Engineer: This site on a PEGA domain-containing protein from Idiomarina mixes greasy side chains with acidic and basic ones. A nanobody has to cover the greasy patches without stranding a charge.

The target is: MKKALLLAASLSLLTTACAYQPHQETQVVDDRPQVSFVWQHDSVDADQAEVYVDGQRFGTVSEFAYPDNAVPVLIGEHVIEVRHGDTVLYSKRDYFGESISYKLEVTND

The starting nanobody is: EVQLVESGGGVVQPGGSLRLSCVASRIDLDGNYLAWYRQTPGNQRDWLATIGSGGGTFYADSVKGRFTVSRDNAKNTVYLQMNSLRPEDTALYYCRDYLSQYWGQGTLVTVSS

The two are predicted to dock like this:
Amino acid sequence: MKKALLLAASLSLLTTACAYQPHQETQVVDDRPQVSFVWQHDSVDADQAEVYVDGQRFGTVSEFAYPDNAVPVLIGEHVIEVRHGDTVLYSKRDYFGESISYKLEVTND
Amino acid sequence: EVQLVESGGGVVQPGGSLRLSCVASRIDLDGNYLAWYRQTPGNQRDWLATIGSGGGTFYADSVKGRFTVSRDNAKNTVYLQMNSLRPEDTALYYCRDYLSQYWGQGTLVTVSS
């Protein structure tokens, strides 16, 4: 909880709060981009479609389904693929920015 | 608590080379994708390069052709080889894998004559 008693008044009032002030960001906020999937493919189940980030398998599309789930990725350029077996159903190369949530829609061709 | 430790920074003349190292404690970096970044005072961190689990690499245009990212699984280490260094490469350099929620302390590279 922020200190709401910092009413516009004097700077000297701020110094009295040091002893009990909870650290405002002691817990590191995860700044990684978050990627979620909207599955609109007709012939492959989301449970059978696999998410790859830069060639690394992260899980199935259903594990990262918008809006309830996401996979974190690093800040920077990535290739996100969705594969079913050896077939690439979706591929996107893009820059993924700090603290942004991305919604990727996977459809039939 | 996953911690990545950057090392290999130092002072070098323009045109010189340095190799930075990124070592993880408590996790195996084999199979994890990882990226390098750098930061100057007052600016946001700039993404430089990524190495994927399958060995694929991506580079920012500003460093392409001069920097190479590589992995040595036997040493649980990812490297950034920096060649043809320029004064504008002076920065604090960081590595980060996809499991890390924190930035490390970084390793300072100073390029000056």

Analyst: Every structure and outcome here is computed, and none is measured. Numbering is sequential along each chain, without an antibody scheme. The baseline is the best design so far.

Engineer: I'm curious whether changing the binder's Tyr98 to Ile, in CDR3, leaves the target bound more firmly in the prediction.

Analyst: No, it is predicted to bind less firmly. Tyr98 lies against the target's Phe58 and hydrogen-bonds to its Gln56 and, through the backbone, its Arg32. The variant has no reliable pose, so losing the ring is only a plausible explanation.

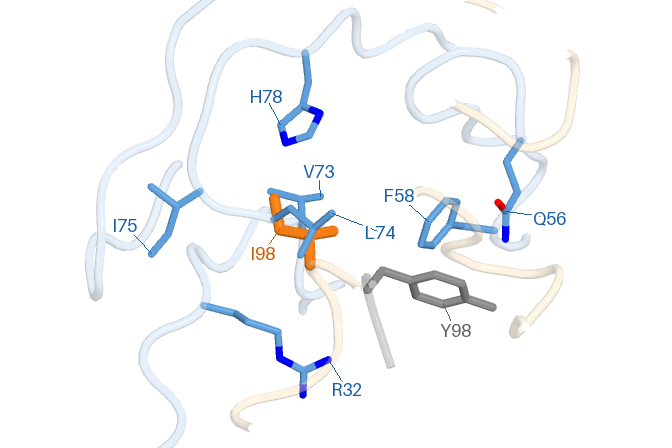
Tyr98 to Ile overlaid on the baseline pose near target Arg32, Gln56 and Phe58, with the old side chain gray, the new one orange and target residues blue. The close-ups each come from a single predicted structure, whose polar contacts are dashed; the text goes by what most predictions agree on, which may be fewer bonds.

Engineer: Tyr102 to Asp, also in CDR3, would impair predicted recognition. True?

Analyst: Not true; predicted recognition stays steady. Tyr102 rests on the target's Val28, while Asp finds no lasting partner, so that contact seems dispensable. Binder Tyr98 also trades its bond to target Gln56 for contact with Pro72. Tyr102 stays.

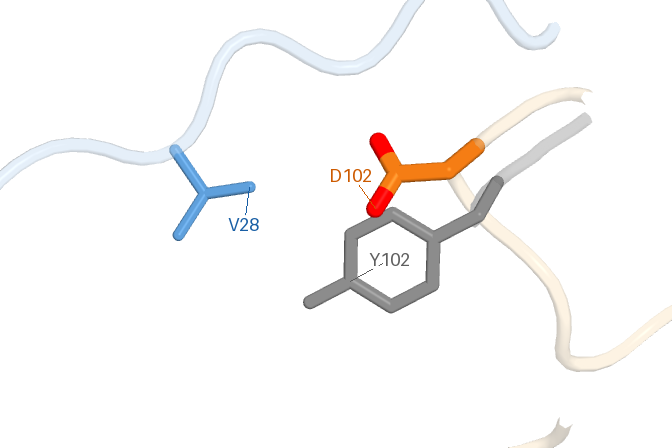
Tyr102 to Asp beside target Val28.

Engineer: Could Tyr98 to Arg with Gln101 to Ser, both in CDR3, give a tighter modelled hold?

Analyst: No, the modelled hold is looser, with no dependable pose. Gln101 only grazes the target's Val28, Asp30 and Arg32. Replacing the better-connected Tyr98 seems likelier to matter, but the edits are not separated.

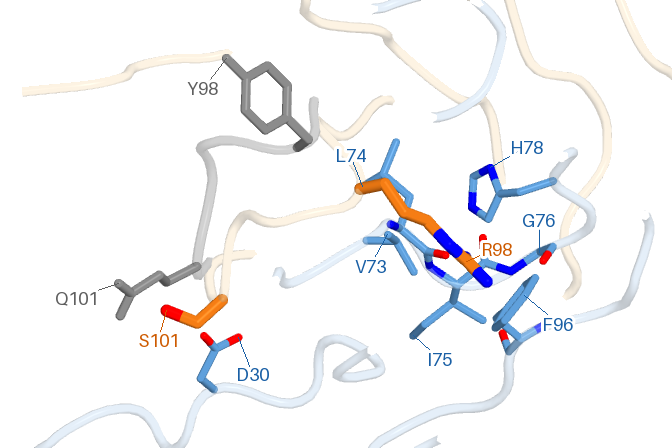
Tyr98 to Arg and Gln101 to Ser overlaid on the baseline pose near target Asp30 and Leu74.

Engineer: My claim is that Phe58 to Arg in the binder's CDR2, with Gln101 to Ile, makes a better predicted binder. Do you agree?

Analyst: I agree, it is predicted to bind far better. The old ring sits against the target's Asp54, Val79 and Arg93. Arg58 instead forms a salt bridge with Asp54 and hydrogen-bonds to the backbone of Glu77, despite the like charge of Arg93 nearby. Ile101 settles against target Val28 and Asp30, while binder Tyr33 loses hydrogen bonds to target Gln56 and Leu74. Charge pairing and closer packing may both contribute, and both edits enter the baseline.

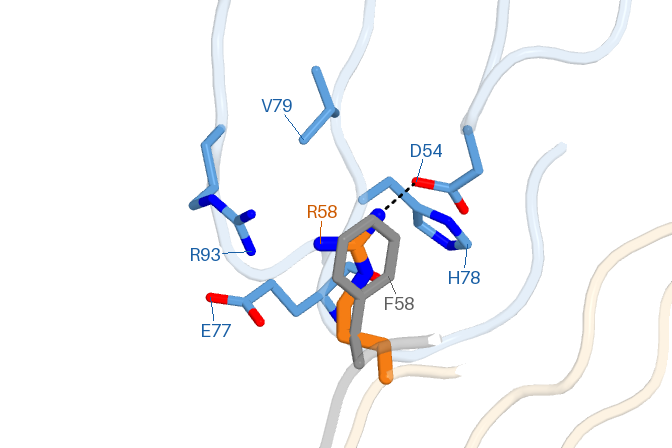
Binder Phe58 to Arg among target Asp54, Glu77, Val79 and Arg93.

Engineer: What is the net predicted effect of Ser53 to Thr, in CDR2, with Tyr98 to Arg?

Analyst: A large net loss in predicted binding. In the baseline, Ser53 hydrogen-bonds to the target's Gln56, and Tyr98 leans on its Phe58. Thr keeps a hydroxyl but adds a methyl, and Arg brings charge to a greasy spot. Without a trustworthy pose, either could be responsible.

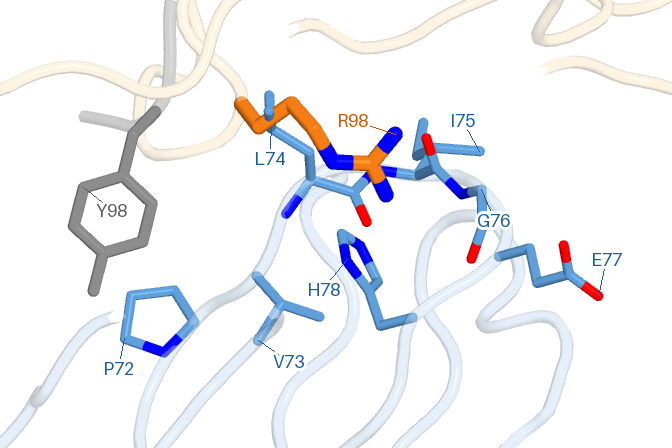
Tyr98 to Arg overlaid on the baseline pose near target Pro72, Val73 and Leu74.

Engineer: Does Arg58 to Ile with Tyr98 to Met gain or lose predicted affinity?

Analyst: It loses a great deal of predicted affinity and has no settled pose. Ile cannot form the salt bridge to target Asp54, and Met offers target Phe58 no ring. Either loss could hurt.

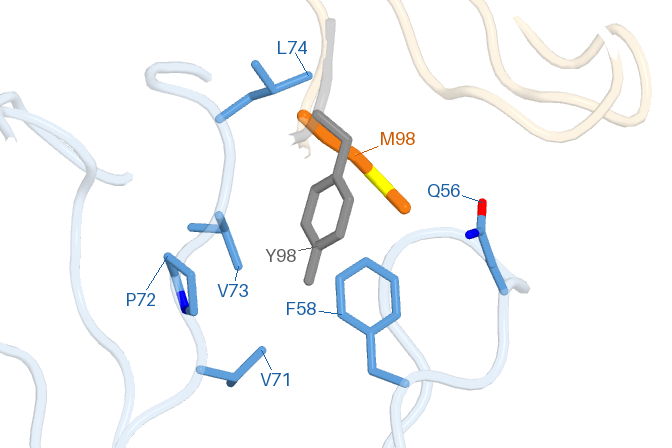
Tyr98 to Met overlaid on the baseline pose near target Gln56, Phe58 and Leu74.

Engineer: Does Leu34 to Ile in CDR1, with Leu99 to Met in CDR3, leave the target more firmly bound in the model?

Analyst: No, just about as firmly in the model. Leu34 only brushes the target's Leu74, and Ile makes no lasting contact. Position 99 skims target Arg32 either way. These look like marginal side chains, and both leucines stay.

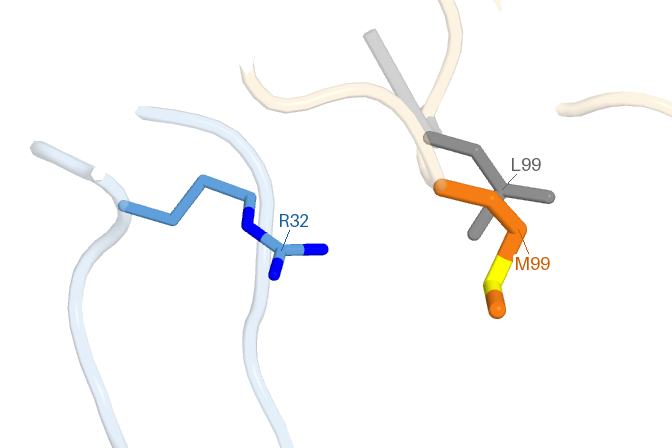
Leu99 to Met beside target Arg32.

Engineer: Tyr98 to Asp with Ile101 to Val would impair predicted recognition. Is that so?

Analyst: Yes, predicted recognition is severely impaired. Asp98 makes a backbone hydrogen bond to the target's Arg32 and touches Leu74, but no longer reaches Phe58. The shorter Val101 keeps target Asp30 and loses Val28. Both edits shrink hydrophobic contact, and a carboxylate beside leucine is probably costly.

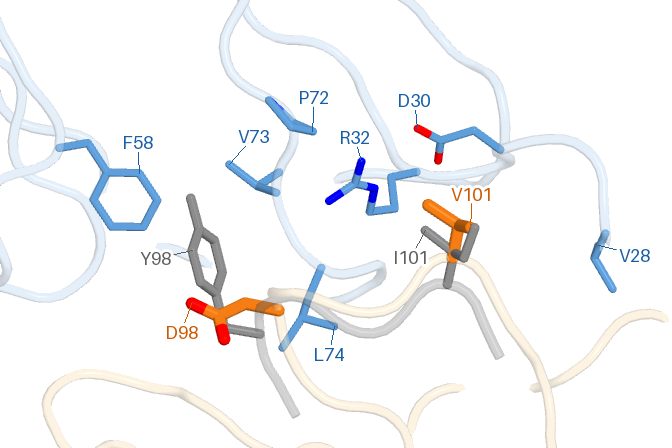
Tyr98 to Asp and Ile101 to Val near target Val28, Asp30, Phe58 and Leu74.

Engineer: Could Tyr33 to Met in CDR1, with Tyr98 to Arg, tighten the computed hold?

Analyst: No, the computed hold is far looser, and the pose is uncertain. The edits remove two rings, one against the target's Asp54 and Leu74 and the other against its Phe58. This variant alone cannot apportion the loss.

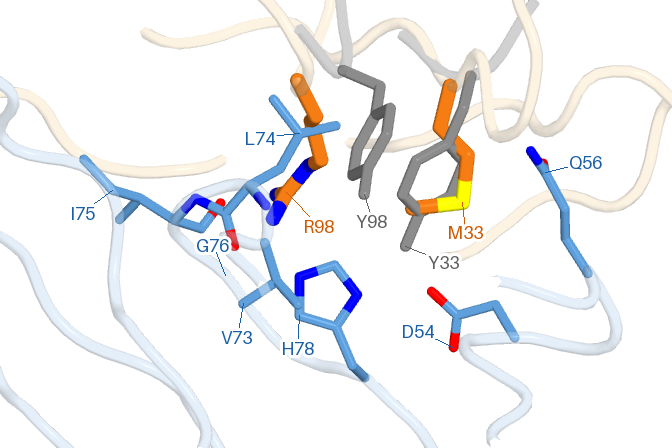
Tyr33 to Met and Tyr98 to Arg overlaid on the baseline pose near target Asp54, Gln56 and Leu74.

Engineer: Suppose I claim that Tyr98 to Leu with Tyr102 to Glu is predicted to beat the baseline.

Analyst: I disagree; it is predicted to bind far worse, with no credible pose. The tyrosines cover the target's Phe58 and Val28, respectively. An acid at 102 is tolerated in the starting design, so suspicion falls mainly on Leu98.

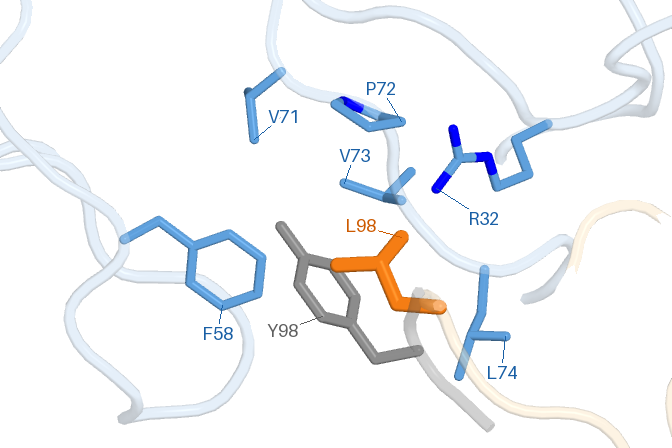
Tyr98 to Leu overlaid on the baseline pose near target Arg32, Phe58 and Leu74.

Engineer: What net effect is expected from Arg96 to Glu, in CDR3, with Tyr98 to Ile?

Analyst: A large net loss in binding is expected. Arg96 forms a salt bridge with the target's Asp31, which Glu would presumably repel. Ile98 already fares poorly alone, though, and no firm pose emerges to show what the charge reversal adds.

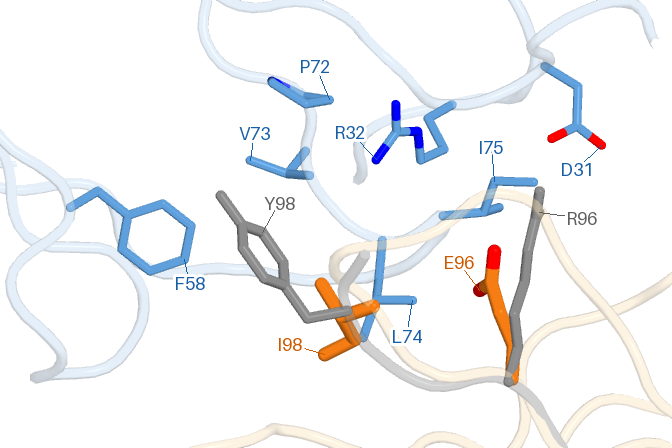
Arg96 to Glu and Tyr98 to Ile overlaid on the baseline pose near target Asp31, Arg32 and Phe58.

Engineer: Explain whether Tyr33 to Met by itself gains or loses predicted affinity.

Analyst: It gains predicted affinity and joins the baseline. Met33 keeps the tyrosine's contacts with the target's Asp54 and Leu74 and adds Val53 and Phe58. A flexible, nonpolar chain probably fits this hydrophobic cluster more closely. This also points to Arg98 as the trouble in their earlier pairing.

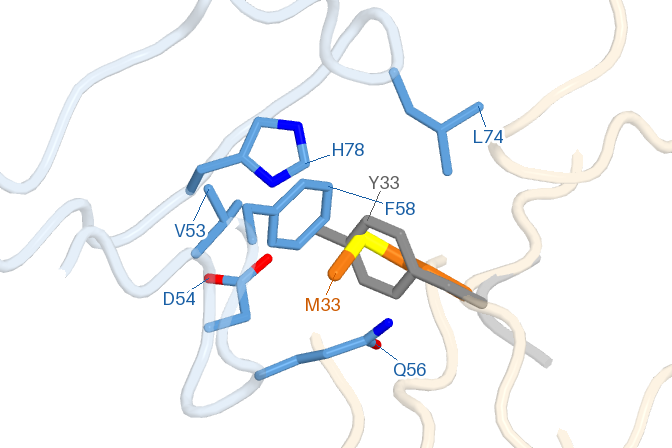
Tyr33 to Met among target Val53, Asp54, Phe58 and Leu74.

Engineer: I wonder whether Tyr98 to Met with Leu99 to Lys is predicted to bind more firmly.

Analyst: No, much less firmly, and the prediction settles on no clear pose. In this baseline Tyr98 touches the target's Phe58 and Pro72, with hydrogen bonds to Arg32 and the Pro72 backbone. Met gives up the ring and hydroxyl, while Lys99 may bring a like charge near target Arg32.

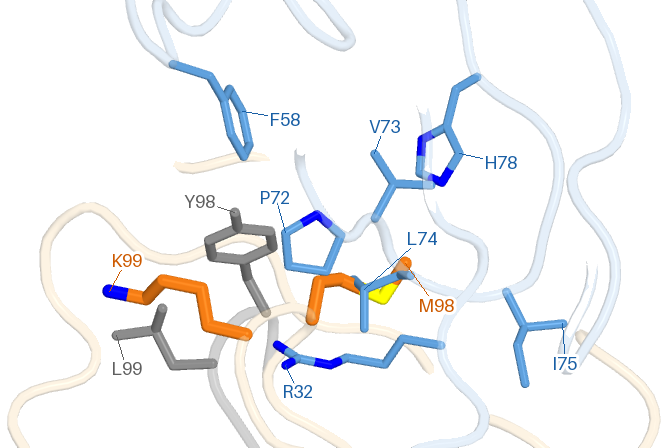
Tyr98 to Met and Leu99 to Lys overlaid on the baseline pose near target Arg32, Phe58 and Pro72.

Engineer: Arg96 to Gln with Ile101 to Leu would impair modelled recognition. True?

Analyst: True, modelled recognition is impaired. Gln96 loses the salt bridge to the target's Asp31 and merely grazes Leu74, while Leu101 keeps the contacts with target Val28 and Asp30. The lost charge is the likelier cause, even though the binder's framework Arg45 now pairs with Asp31.

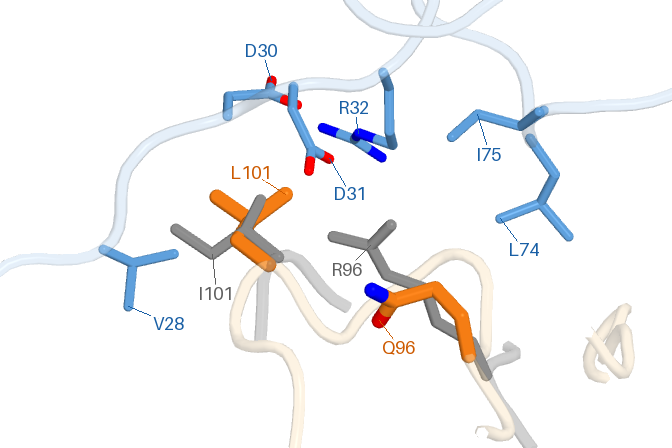
Arg96 to Gln and Ile101 to Leu near target Val28, Asp30, Asp31 and Leu74.

Engineer: Could Tyr98 to Trp give a tighter predicted hold?

Analyst: No, the predicted hold stays similar. Trp keeps the backbone bond to the target's Arg32 and the contact with its Phe58, exchanging Pro72 for Leu74. That suggests an aromatic ring matters more than the hydroxyl. Tyr98 stays.

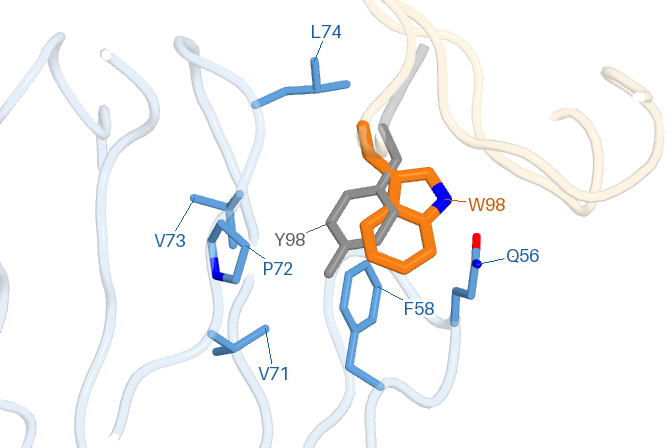
Tyr98 to Trp near target Phe58, Pro72 and Leu74.

Engineer: I claim that Gly52 to Asn with Ser53 to Asp, both in CDR2, makes a better binder in the model. Agree or disagree?

Analyst: I agree, the model has it binding far better. Gly52 has no stable partner, whereas Asn52 hydrogen-bonds to the backbone of the target's Asp54. Ser53's bond to target Gln56 gives way to a backbone bond and packing from Asp53. Binder Met33 also reaches Gln56, and binder Ala35 and Tyr98 meet target Leu74, though Tyr98 leaves Pro72. The pair seems to seat the loop more snugly, and both edits are carried forward.

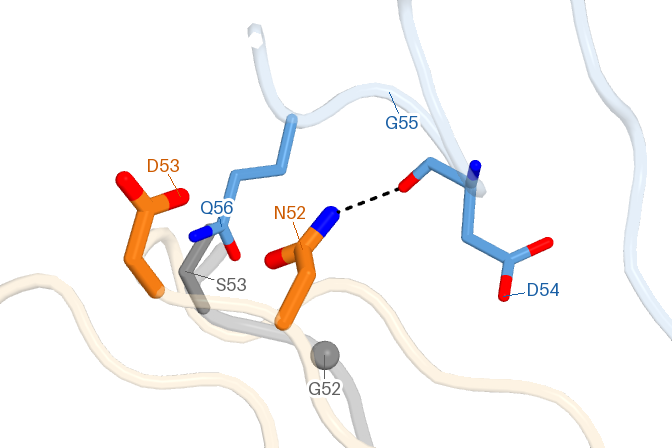
Gly52 to Asn and Ser53 to Asp beside target Asp54, Gly55 and Gln56.

Engineer: What does Asp53 to Thr do to predicted binding overall?

Analyst: It brings a large net loss in predicted binding. Thr still touches the target's Gln56, but the backbone hydrogen bonds to it from binder positions 53 and 31 disappear. Binder Met33 loses Gln56 too, and Ala35 loses target Leu74. Thr branches close to the backbone, unlike Ser or Asp, and may disturb the loop's shape.

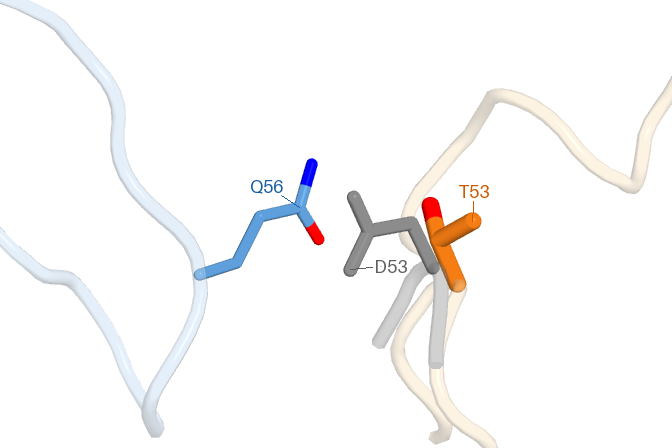
Asp53 to Thr beside target Gln56.

Engineer: Does Tyr98 to Leu with Tyr102 to Gln gain or lose computed affinity?

Analyst: It loses computed affinity heavily and yields no convincing pose. The edits remove the rings lying on the target's Phe58 and Leu74 and on its Val28. Position 98 is again the likelier cause, though not isolated here.

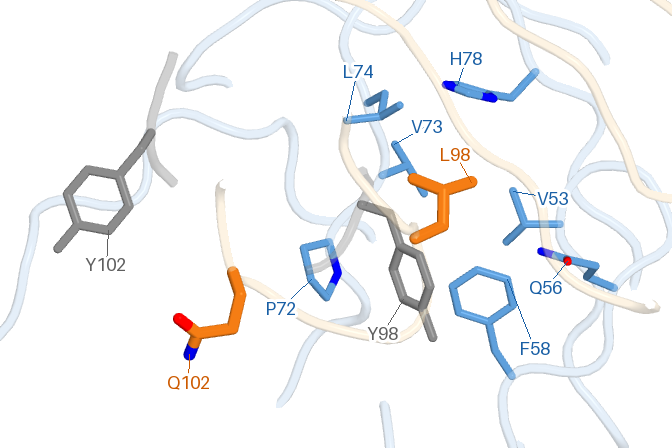
Tyr98 to Leu and Tyr102 to Gln overlaid on the baseline pose near target Phe58, Pro72 and Leu74.

Engineer: Which design comes out best overall?

Analyst: The one carrying Met33, Asn52, Asp53, Arg58 and Ile101. It is predicted to bind far better than the start, with a confidently modelled interface.

Its sequence is: EVQLVESGGGVVQPGGSLRLSCVASRIDLDGNMLAWYRQTPGNQRDWLATINDGGGTRYADSVKGRFTVSRDNAKNTVYLQMNSLRPEDTALYYCRDYLSIYWGQGTLVTVSS

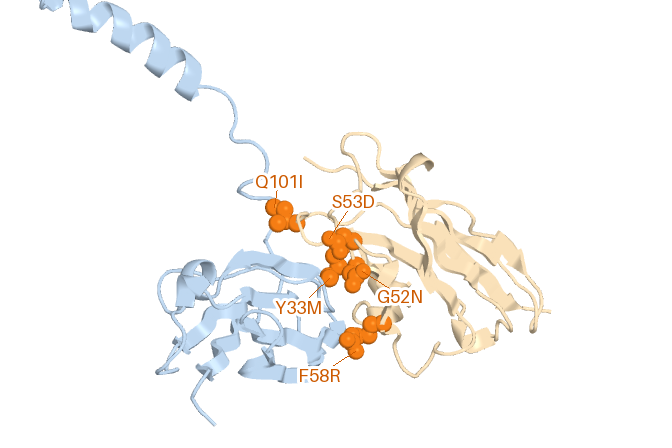
The final complex, with the target pale blue, the binder pale orange and side chains that differ from the start as orange spheres.

Engineer: So what does this target want from a binder?

Analyst: The predictions favor covering the target's Phe58 and Leu74 with a flexible, nonpolar Met at binder position 33 and an aromatic Tyr or Trp at 98. They favor Arg58 facing target Asp54 and Glu77, Arg96 facing target Asp31, and the Asn52 and Asp53 pair hydrogen-bonding along target Asp54 and Gln56. Ile101 suits the target's Val28 and Asp30, although its benefit is never separated from that of Arg58.

Throughout, the framework supplies support, with binder Tyr37 on target Ile75, Trp47 on Gly76, Glu77 and Tyr95, and Trp103 on Asp31 in both the starting and final designs. Binder positions 34, 99 and 102 appear to allow some change. The predictions argue against a nonaromatic residue at 98, against Thr at 53 and, less conclusively, against removing the positive charge at 58 or 96.